The target is a uridine kinase from Microbacteriaceae, a member of the enzyme family that phosphorylates uridine. The binding site combines a helix near the N-terminus with strand and loop segments toward the C-terminus, and the binder is a helical miniprotein of 66 residues.

Target sequence: MARWAAARADVIGEFADEILHNYRGGRAVVGVDGVPGAGQAAFADELASALRERGETAYRATADADDDPTAAAVRADAIEPFRAGRPPFDDQGSAILVVDGTRLHSEQLLSAFAYTIWLALPESAETGPRDLSDEQARYERQRAPRVRATSNVDNTDPEHPRRTFADSC

Starting binder sequence: QTIRERMDELRASITNPELREEFDEFREDVYRSEGEPYLDGELIERKFRSFLRYARFYREDQRRAQ

Predicted structure:
Amino acid sequence: MARWAAARADVIGEFADEILHNYRGGRAVVGVDGVPGAGQAAFADELASALRERGETAYRATADADDDPTAAAVRADAIEPFRAGRPPFDDQGSAILVVDGTRLHSEQLLSAFAYTIWLALPESAETGPRDLSDEQARYERQRAPRVRATSNVDNTDPEHPRRTFADSC
Amino acid sequence: QTIRERMDELRASITNPELREEFDEFREDVYRSEGEPYLDGELIERKFRSFLRYARFYREDQRRAQ
């Protein structure tokens, strides 16, 4: 249930401000996790843009497929090189890496993130699949990303994403 | 100190009734998660701080719009 409806740019800008308040000066990794179809990639792209607008260097990566081989790949190809300032990440200074996916609270990945966002859709939403694979259902039950994420967003109306506590009703 | 006791303390620190209502939605999620190994005081504190920062920003934006 939404009590107020800020514009998408304002919501994403507030996330950027919060992240920079806590993590500017380092090389923090931020995760945009969510149910399949919740718009993680677009949200992460716009978050990276909002960070850049505020003068921060921001990079993007995606955790494809959301299984164990995919977790190893995103660590090796993005997270580790980013932290080290190695190609394709060309600097050693303050920067943020924004990663999107559907399994970022996995055992293999969660420790890499300084901050995570869980994007949700209501069960009755028609915008994405609700027939969760057995694997996705197990992930959500065992890792509880809705409760464990730093912040939660109801993204049913993507023009007015609403920050919430870990409410799944 | 128990999770429920900490939640009561945090709720009492919220003076704004609209924010208190939002906090009560979080309390419901915490209660549904009682007994889970990931639910601890650090999680509670982190989510509380993140929420209040956002809530202050949102209220400041609303004042300017009026």

All structures and effects described here are predictions from a model and have not been checked by experiment. Every change is in the binder, and each mutant is made from, and compared with, the best design so far.

The first mutant is E22Y+R46L+R53L. Binder Glu22, in helix 2, forms a salt bridge with target Arg162, while Arg46 and Arg53, in helix 3, hydrogen-bond to the backbone at target Arg148 and Asp17, respectively. The predicted effect is negative. No reliable pose emerges, possibly because the new side chains cannot replace these polar links.

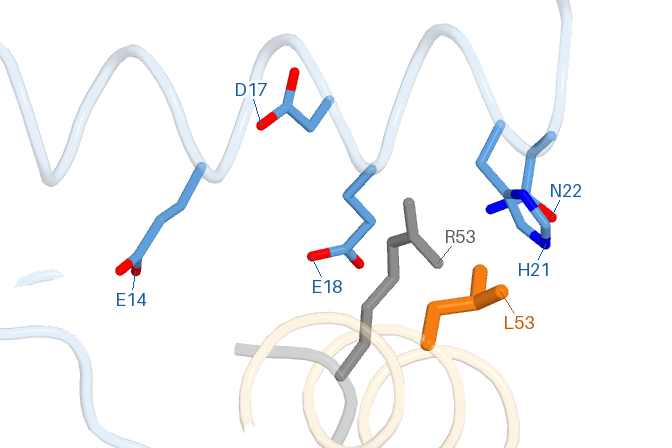
R53L near target Asp17, Glu18 and His21, with the old side chain in gray, the new one in orange and target residues in blue. These views use one predicted model apiece and draw its polar contacts as dashes; some don't hold up in repeat predictions, and the text doesn't count them.

Y54L replaces a helix 3 tyrosine that rests against target Arg163. Predicted affinity is essentially unchanged, and the starting design stays. The mutant's placement is uncertain, so its contacts offer no explanation.

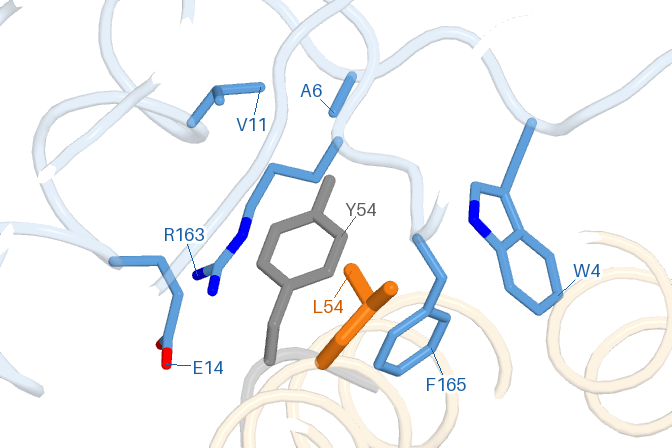
Y54L with target Glu14, Arg163 and Phe165.

R53F+Y54F+D61R alters helix 3, where Arg53 touches target Asp17 and Glu18, Tyr54 meets target Arg163, and Asp61 has no stable partner. Predicted affinity increases greatly, making this the best design so far. The binder shifts: Phe53 lies against target Glu18 and His21, Phe54 against Arg163 and Phe165, and Arg61 touches target Ala6 and forms a salt bridge with Glu14. Binder Lys47 loses its hydrogen bond to target Asn152. Aromatic packing and a positive charge facing the acidic helix plausibly help, although their contributions cannot be separated.

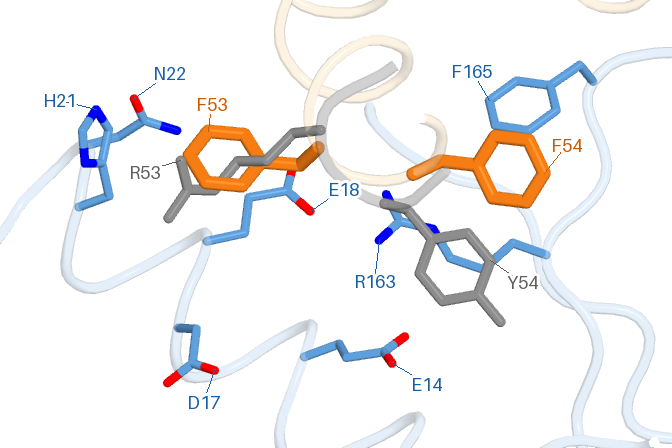
R53F and Y54F with target Glu18, His21, Arg163 and Phe165.

In D29S+L39I, the original Asp29 of helix 2 pairs with target Arg146 and touches Ala166, while loop residue Leu39 makes no lasting contact. The mutant outperforms in silico and is carried forward. Ser29 sits against target Asp167 and Cys169, Ile39 reaches target Val147, and binder Glu25 gains contact with target Ala166. Added hydrophobic contact, or less negative charge near Asp167, may outweigh the lost salt bridge.

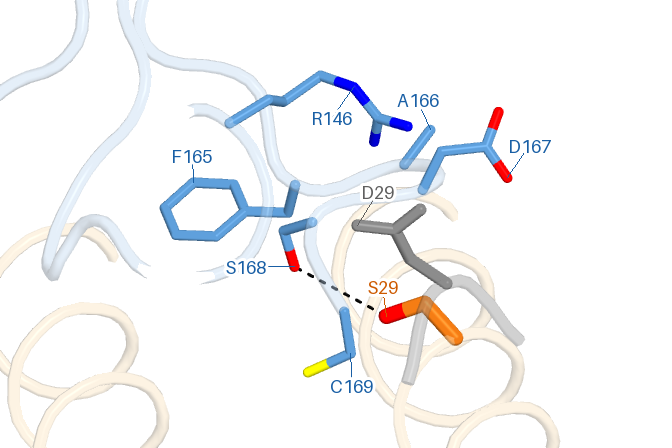
D29S with target Arg146, Ala166, Asp167 and Cys169.

F57V shortens a helix 3 side chain that spans target Glu14, Asp17 and Glu18. The predicted effect is strongly negative. Val57 reaches only Glu14, and binder Ile39 leaves target Val147. Despite small gains elsewhere, valine probably covers too little of the target helix, whose acidic side chains also offer methylene groups for a ring to lie on.

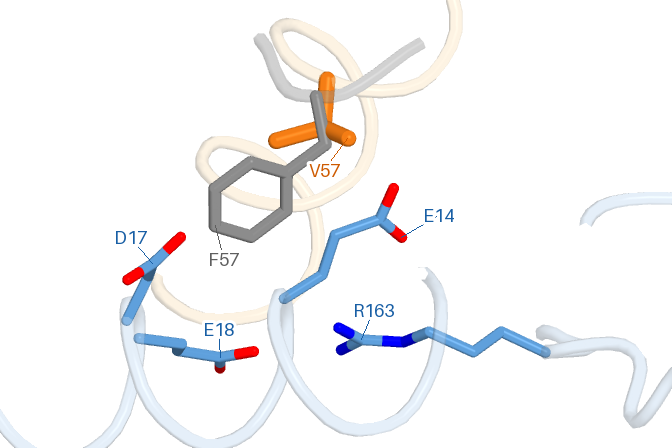
F57V with target Glu14, Asp17 and Glu18.

E25V+S29T+S50I changes Glu25, which touches target Ala166, Ser29, which touches target Asp167 and Cys169, and Ser50 of helix 3, which hydrogen-bonds to target Glu18, Ser151 and Arg163. Predicted affinity decreases sharply, with no dependable pose. Isoleucine cannot supply serine's side-chain hydrogen bonds, and all the new residues are β-branched, which helices tend to disfavor. Either could contribute.

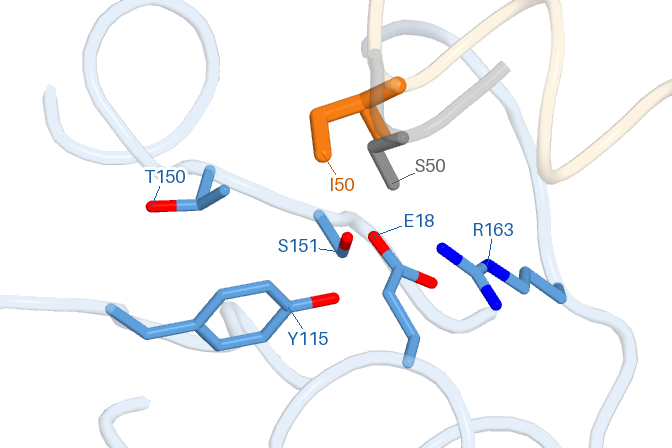
S50I with target Glu18, Tyr115, Ser151 and Arg163.

E25D+R46Y involves Glu25, beside target Ala166, and Arg46, which only grazes target Ala114, Arg148 and Thr150. This mutant underperforms in silico by a wide margin. The model cannot place it with confidence, and the modest original contacts do not explain so large a loss.

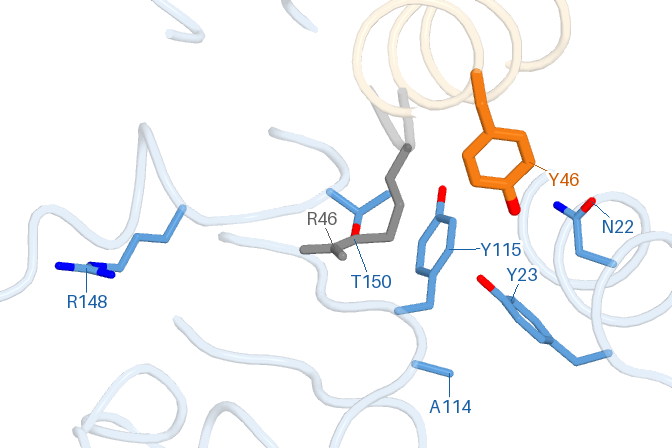
R46Y, overlaid on the earlier design's pose, with target Ala114, Arg148 and Thr150.

In S13T+I39V+L52Q, only Ile39 starts with a steady partner, target Val147; Ser13 in helix 1 and Leu52 in helix 3 have none. The predicted effect is negative. None of the new residues holds a contact. Some packing appears elsewhere, but binder Glu25 and Phe26 lose target Ala166 and Phe165, and binder Ser50 loses its bond to target Ser151. The shorter valine or altered packing within the binder could be responsible.

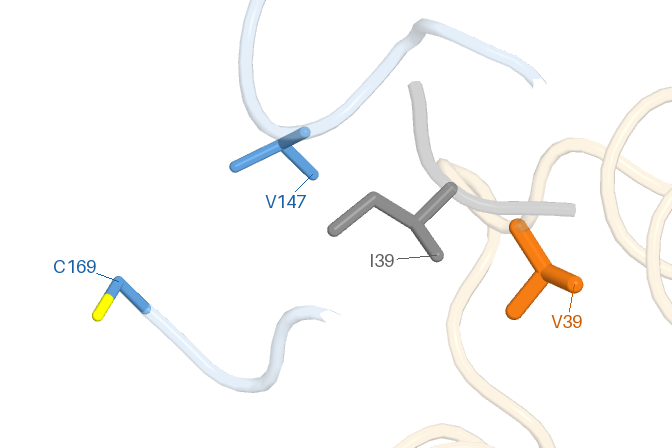
I39V with target Val147 and Cys169.

F54Y restores the hydroxyl to a ring that lies against target Arg163 and Phe165. Predicted affinity increases, and this becomes the best design so far. Tyr54 keeps the same partners, so the contacts do not account for the gain, though tyrosine may better suit a partly polar environment. The result suggests that Y54F was not what drove the earlier improvement.

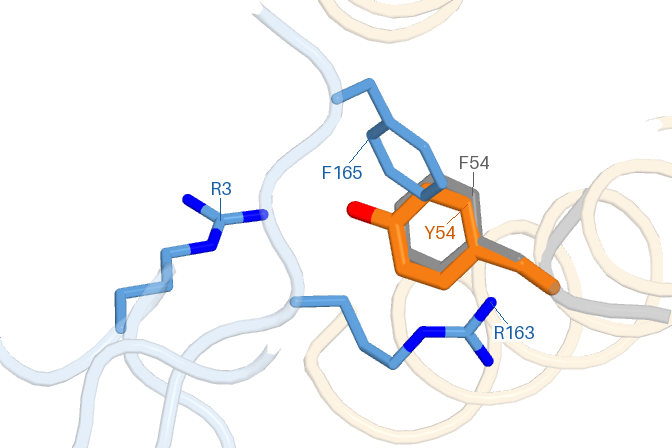
F54Y with target Arg163 and Phe165.

F26M replaces a helix 2 ring in contact with target Phe165. The mutant underperforms in silico. Met26 still meets Phe165, but binder Ser33 and Lys47 lose their contacts with target Ser168 and Cys169 at the chain end. A flexible thioether probably matches the target's ring less well than another aromatic ring does.

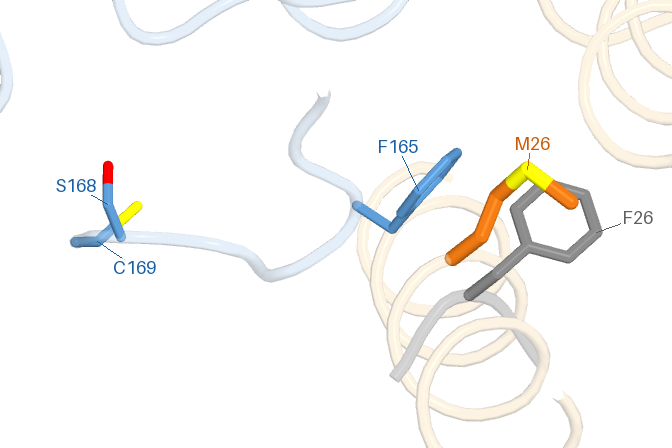
F26M with target Phe165, Ser168 and Cys169.

E22M+F53R changes Glu22, which brushes target Arg162, Arg163 and Phe165, and Phe53, which rests on target Glu18 and His21. There is a large decrease in predicted affinity. No clear pose is found. Losing the ring at position 53 is a plausible cause, but methionine's role is unresolved.

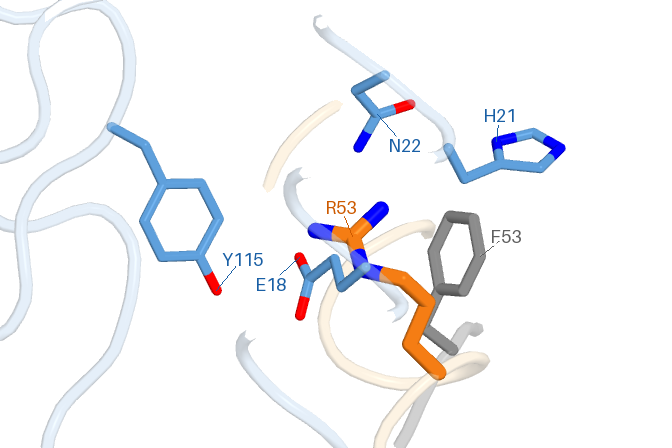
F53R, overlaid on the earlier design's pose, with target Glu18, His21 and Asn22.

E18I+L43V+S50E replaces binder Glu18, which has no regular partner, Leu43, which leans on target Arg148, and Ser50, now hydrogen-bonded to target Glu18, Tyr115, Ser151 and Arg163. The predicted effect is strongly negative, and the pose is unresolved. Glutamate may be too long for the polar niche around position 50, and valine too short to reach Arg148.

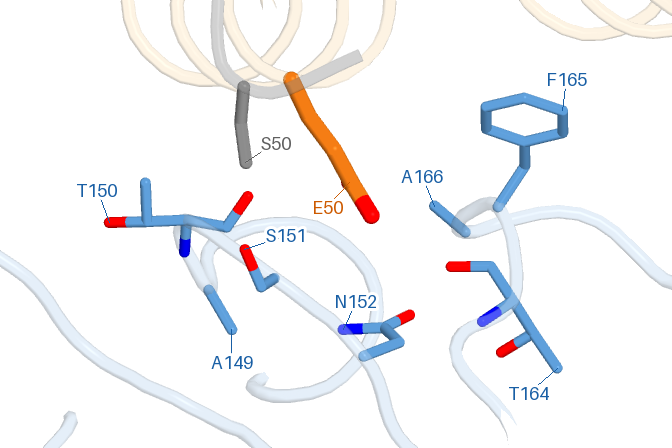
S50E with target Thr150, Ser151, Asn152 and Phe165.

Q62L alters a residue near the end of helix 3 that only skims target Trp4. The predicted effect is neutral, and the change is not kept. Leu62 contacts target Met1 and Trp4, but this peripheral packing apparently adds little. Binder Ser33 and Lys47 again leave the target's chain end, suggesting that those contacts are dispensable.

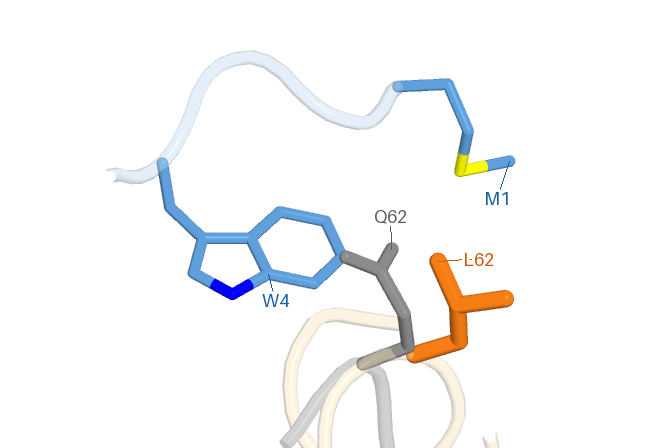
Q62L with target Met1 and Trp4.

E22R+S50D revisits Glu22, loosely touching target Arg162, Arg163 and Phe165, and Ser50, bonded to target Glu18, Tyr115, Ser151 and Arg163. It performs about equally in silico and is not adopted. Arg22 only grazes target Phe165. Asp50 retains hydrogen bonds to Tyr115 and Ser151 and forms a salt bridge with Arg163, but lies close to the like-charged target Glu18. The niche seems to accept a short polar residue, with attraction and repulsion perhaps cancelling.

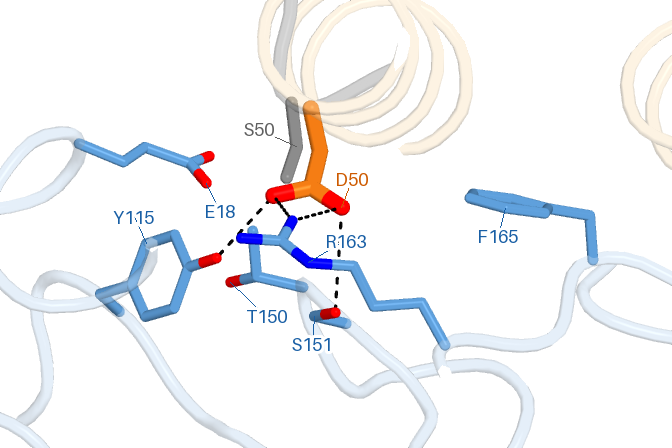
S50D with target Glu18, Tyr115, Ser151 and Arg163.

S29V removes a serine that touches target Asp167 and Cys169 and now also hydrogen-bonds to Ser168. Predicted affinity decreases. Val29 contacts target Val147, Ala166 and Asp167, but the hydrogen bond is gone, and binder Ile39 loses Val147. A branched side chain may fit poorly here, which would also agree with the earlier threonine-containing mutant.

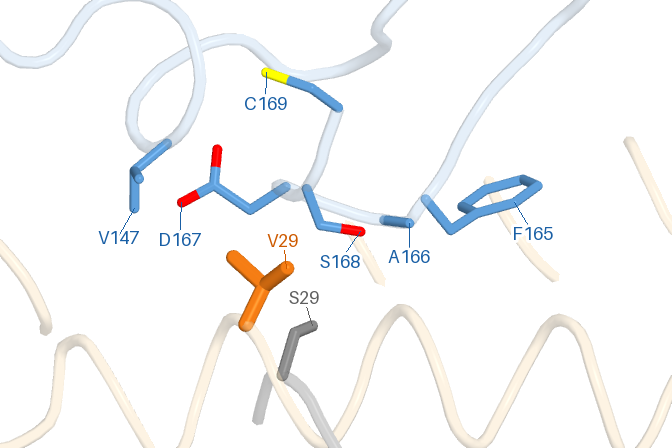
S29V with target Val147, Ala166, Asp167 and Ser168.

V30Y+F53K changes Val30 of helix 2, marginally in contact with target Cys169, and Phe53, which covers target Glu18 and His21. The mutant substantially underperforms in silico, without a trustworthy pose. Like arginine, lysine may be a poor substitute for the ring despite the nearby acids, although the bulky Tyr30 could also interfere.

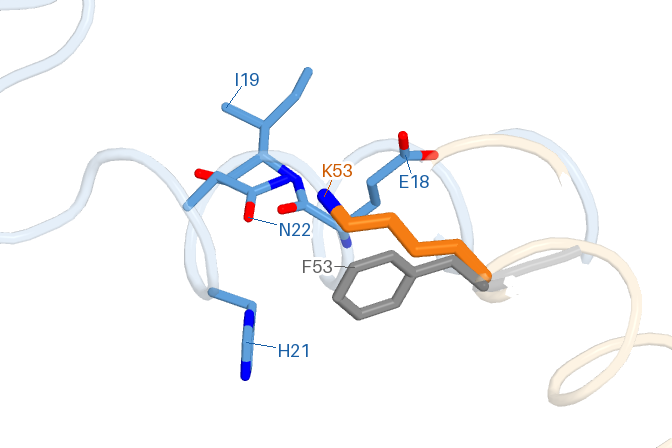
F53K, overlaid on the earlier design's pose, with target Glu18, His21 and Asn22.

E22N+Y38K replaces Glu22, at the fringe of target Arg162, Arg163 and Phe165, and loop residue Tyr38, which lies against target Ala144, Val147 and Arg148. The predicted effect is positive, giving a new best design so far. Asn22 settles against target Phe165 and Lys38 forms a salt bridge with target Asp167. Together these appear to outweigh the lost packing of Tyr38, Ile39 and Ser33 and a lost Lys47 hydrogen bond, all on the binder side.

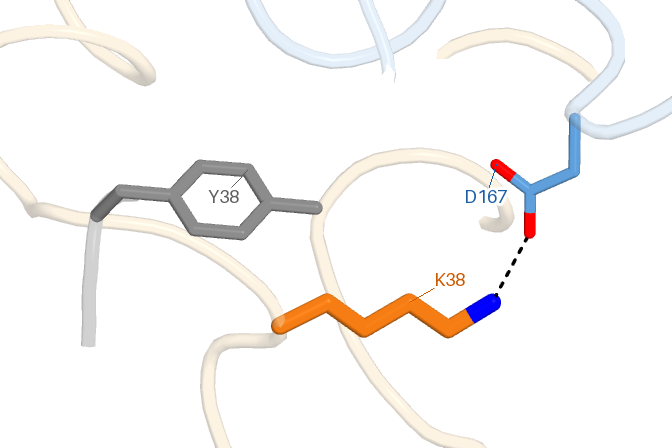
Y38K with target Asp167, the old binder overlaid on the new pose.

L43F+Q62L changes Leu43, against target Arg148, and Gln62, at the edge of target Trp4. Predicted affinity decreases steeply. Phe43 contacts target Leu110 instead of Arg148, Leu62 has no stable partner, and binder Lys38 comes close to the like-charged Arg148. The larger ring probably disturbs the local fit, since Q62L was previously neutral.

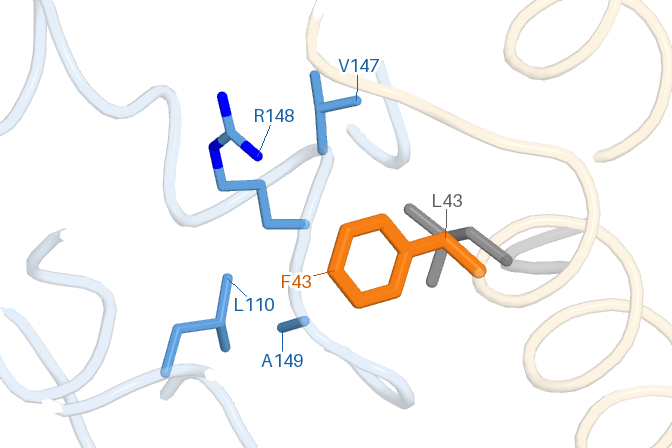
L43F with target Leu110, Val147 and Arg148.

Q62L is then made alone in the same background, where Gln62 lightly touches target Trp4. Predicted affinity is about the same, and the glutamine stays. Leu62 makes no persistent contact, which points to L43F as the source of the preceding loss.

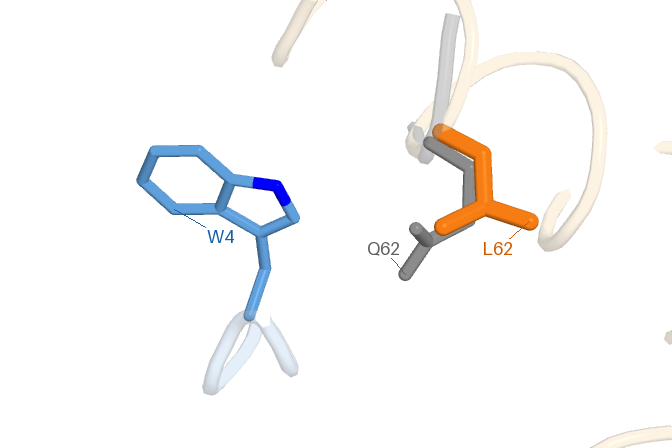
Q62L with target Trp4.

The overall best design carries E22N+D29S+Y38K+L39I+R53F+D61R, with position 54 back to tyrosine. It far outperforms the starting design in silico, and its interface is predicted with confidence.

Final binder sequence: QTIRERMDELRASITNPELRENFDEFRESVYRSEGEPKIDGELIERKFRSFLFYARFYRERQRRAQ

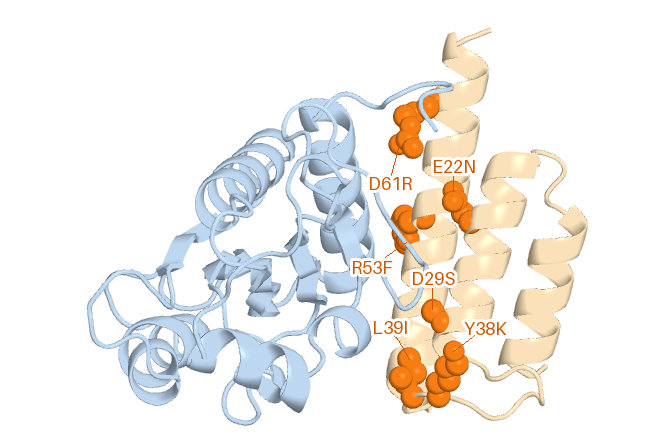
The final complex, with the target in pale blue, the binder in pale orange and side chains that differ from the start as orange spheres.

The predictions favor a binder whose helix 3 lays aromatic rings across the site: Phe57 and Phe53 on the target helix from Glu14 to His21, and Tyr54 on target Arg163 and Phe165. Binder Phe26 and Phe51 also surround Phe165. Position 50 suits a short polar side chain that can bond to target Tyr115, Ser151 and Arg163, position 43 suits leucine against target Arg148, and binder Lys47 holds the target backbone at Val147 and Ala149. Positive charges facing target Glu14 and Asp167, from positions 61 and 38, belong to favored combinations, as does Asn22, although none was tested alone. The predictions disfavor valine at 57 or 29, methionine at 26 and phenylalanine at 43. With less certainty, because other changes came with them, they also disfavor basic residues in place of Phe53 and long or hydrophobic side chains at 50.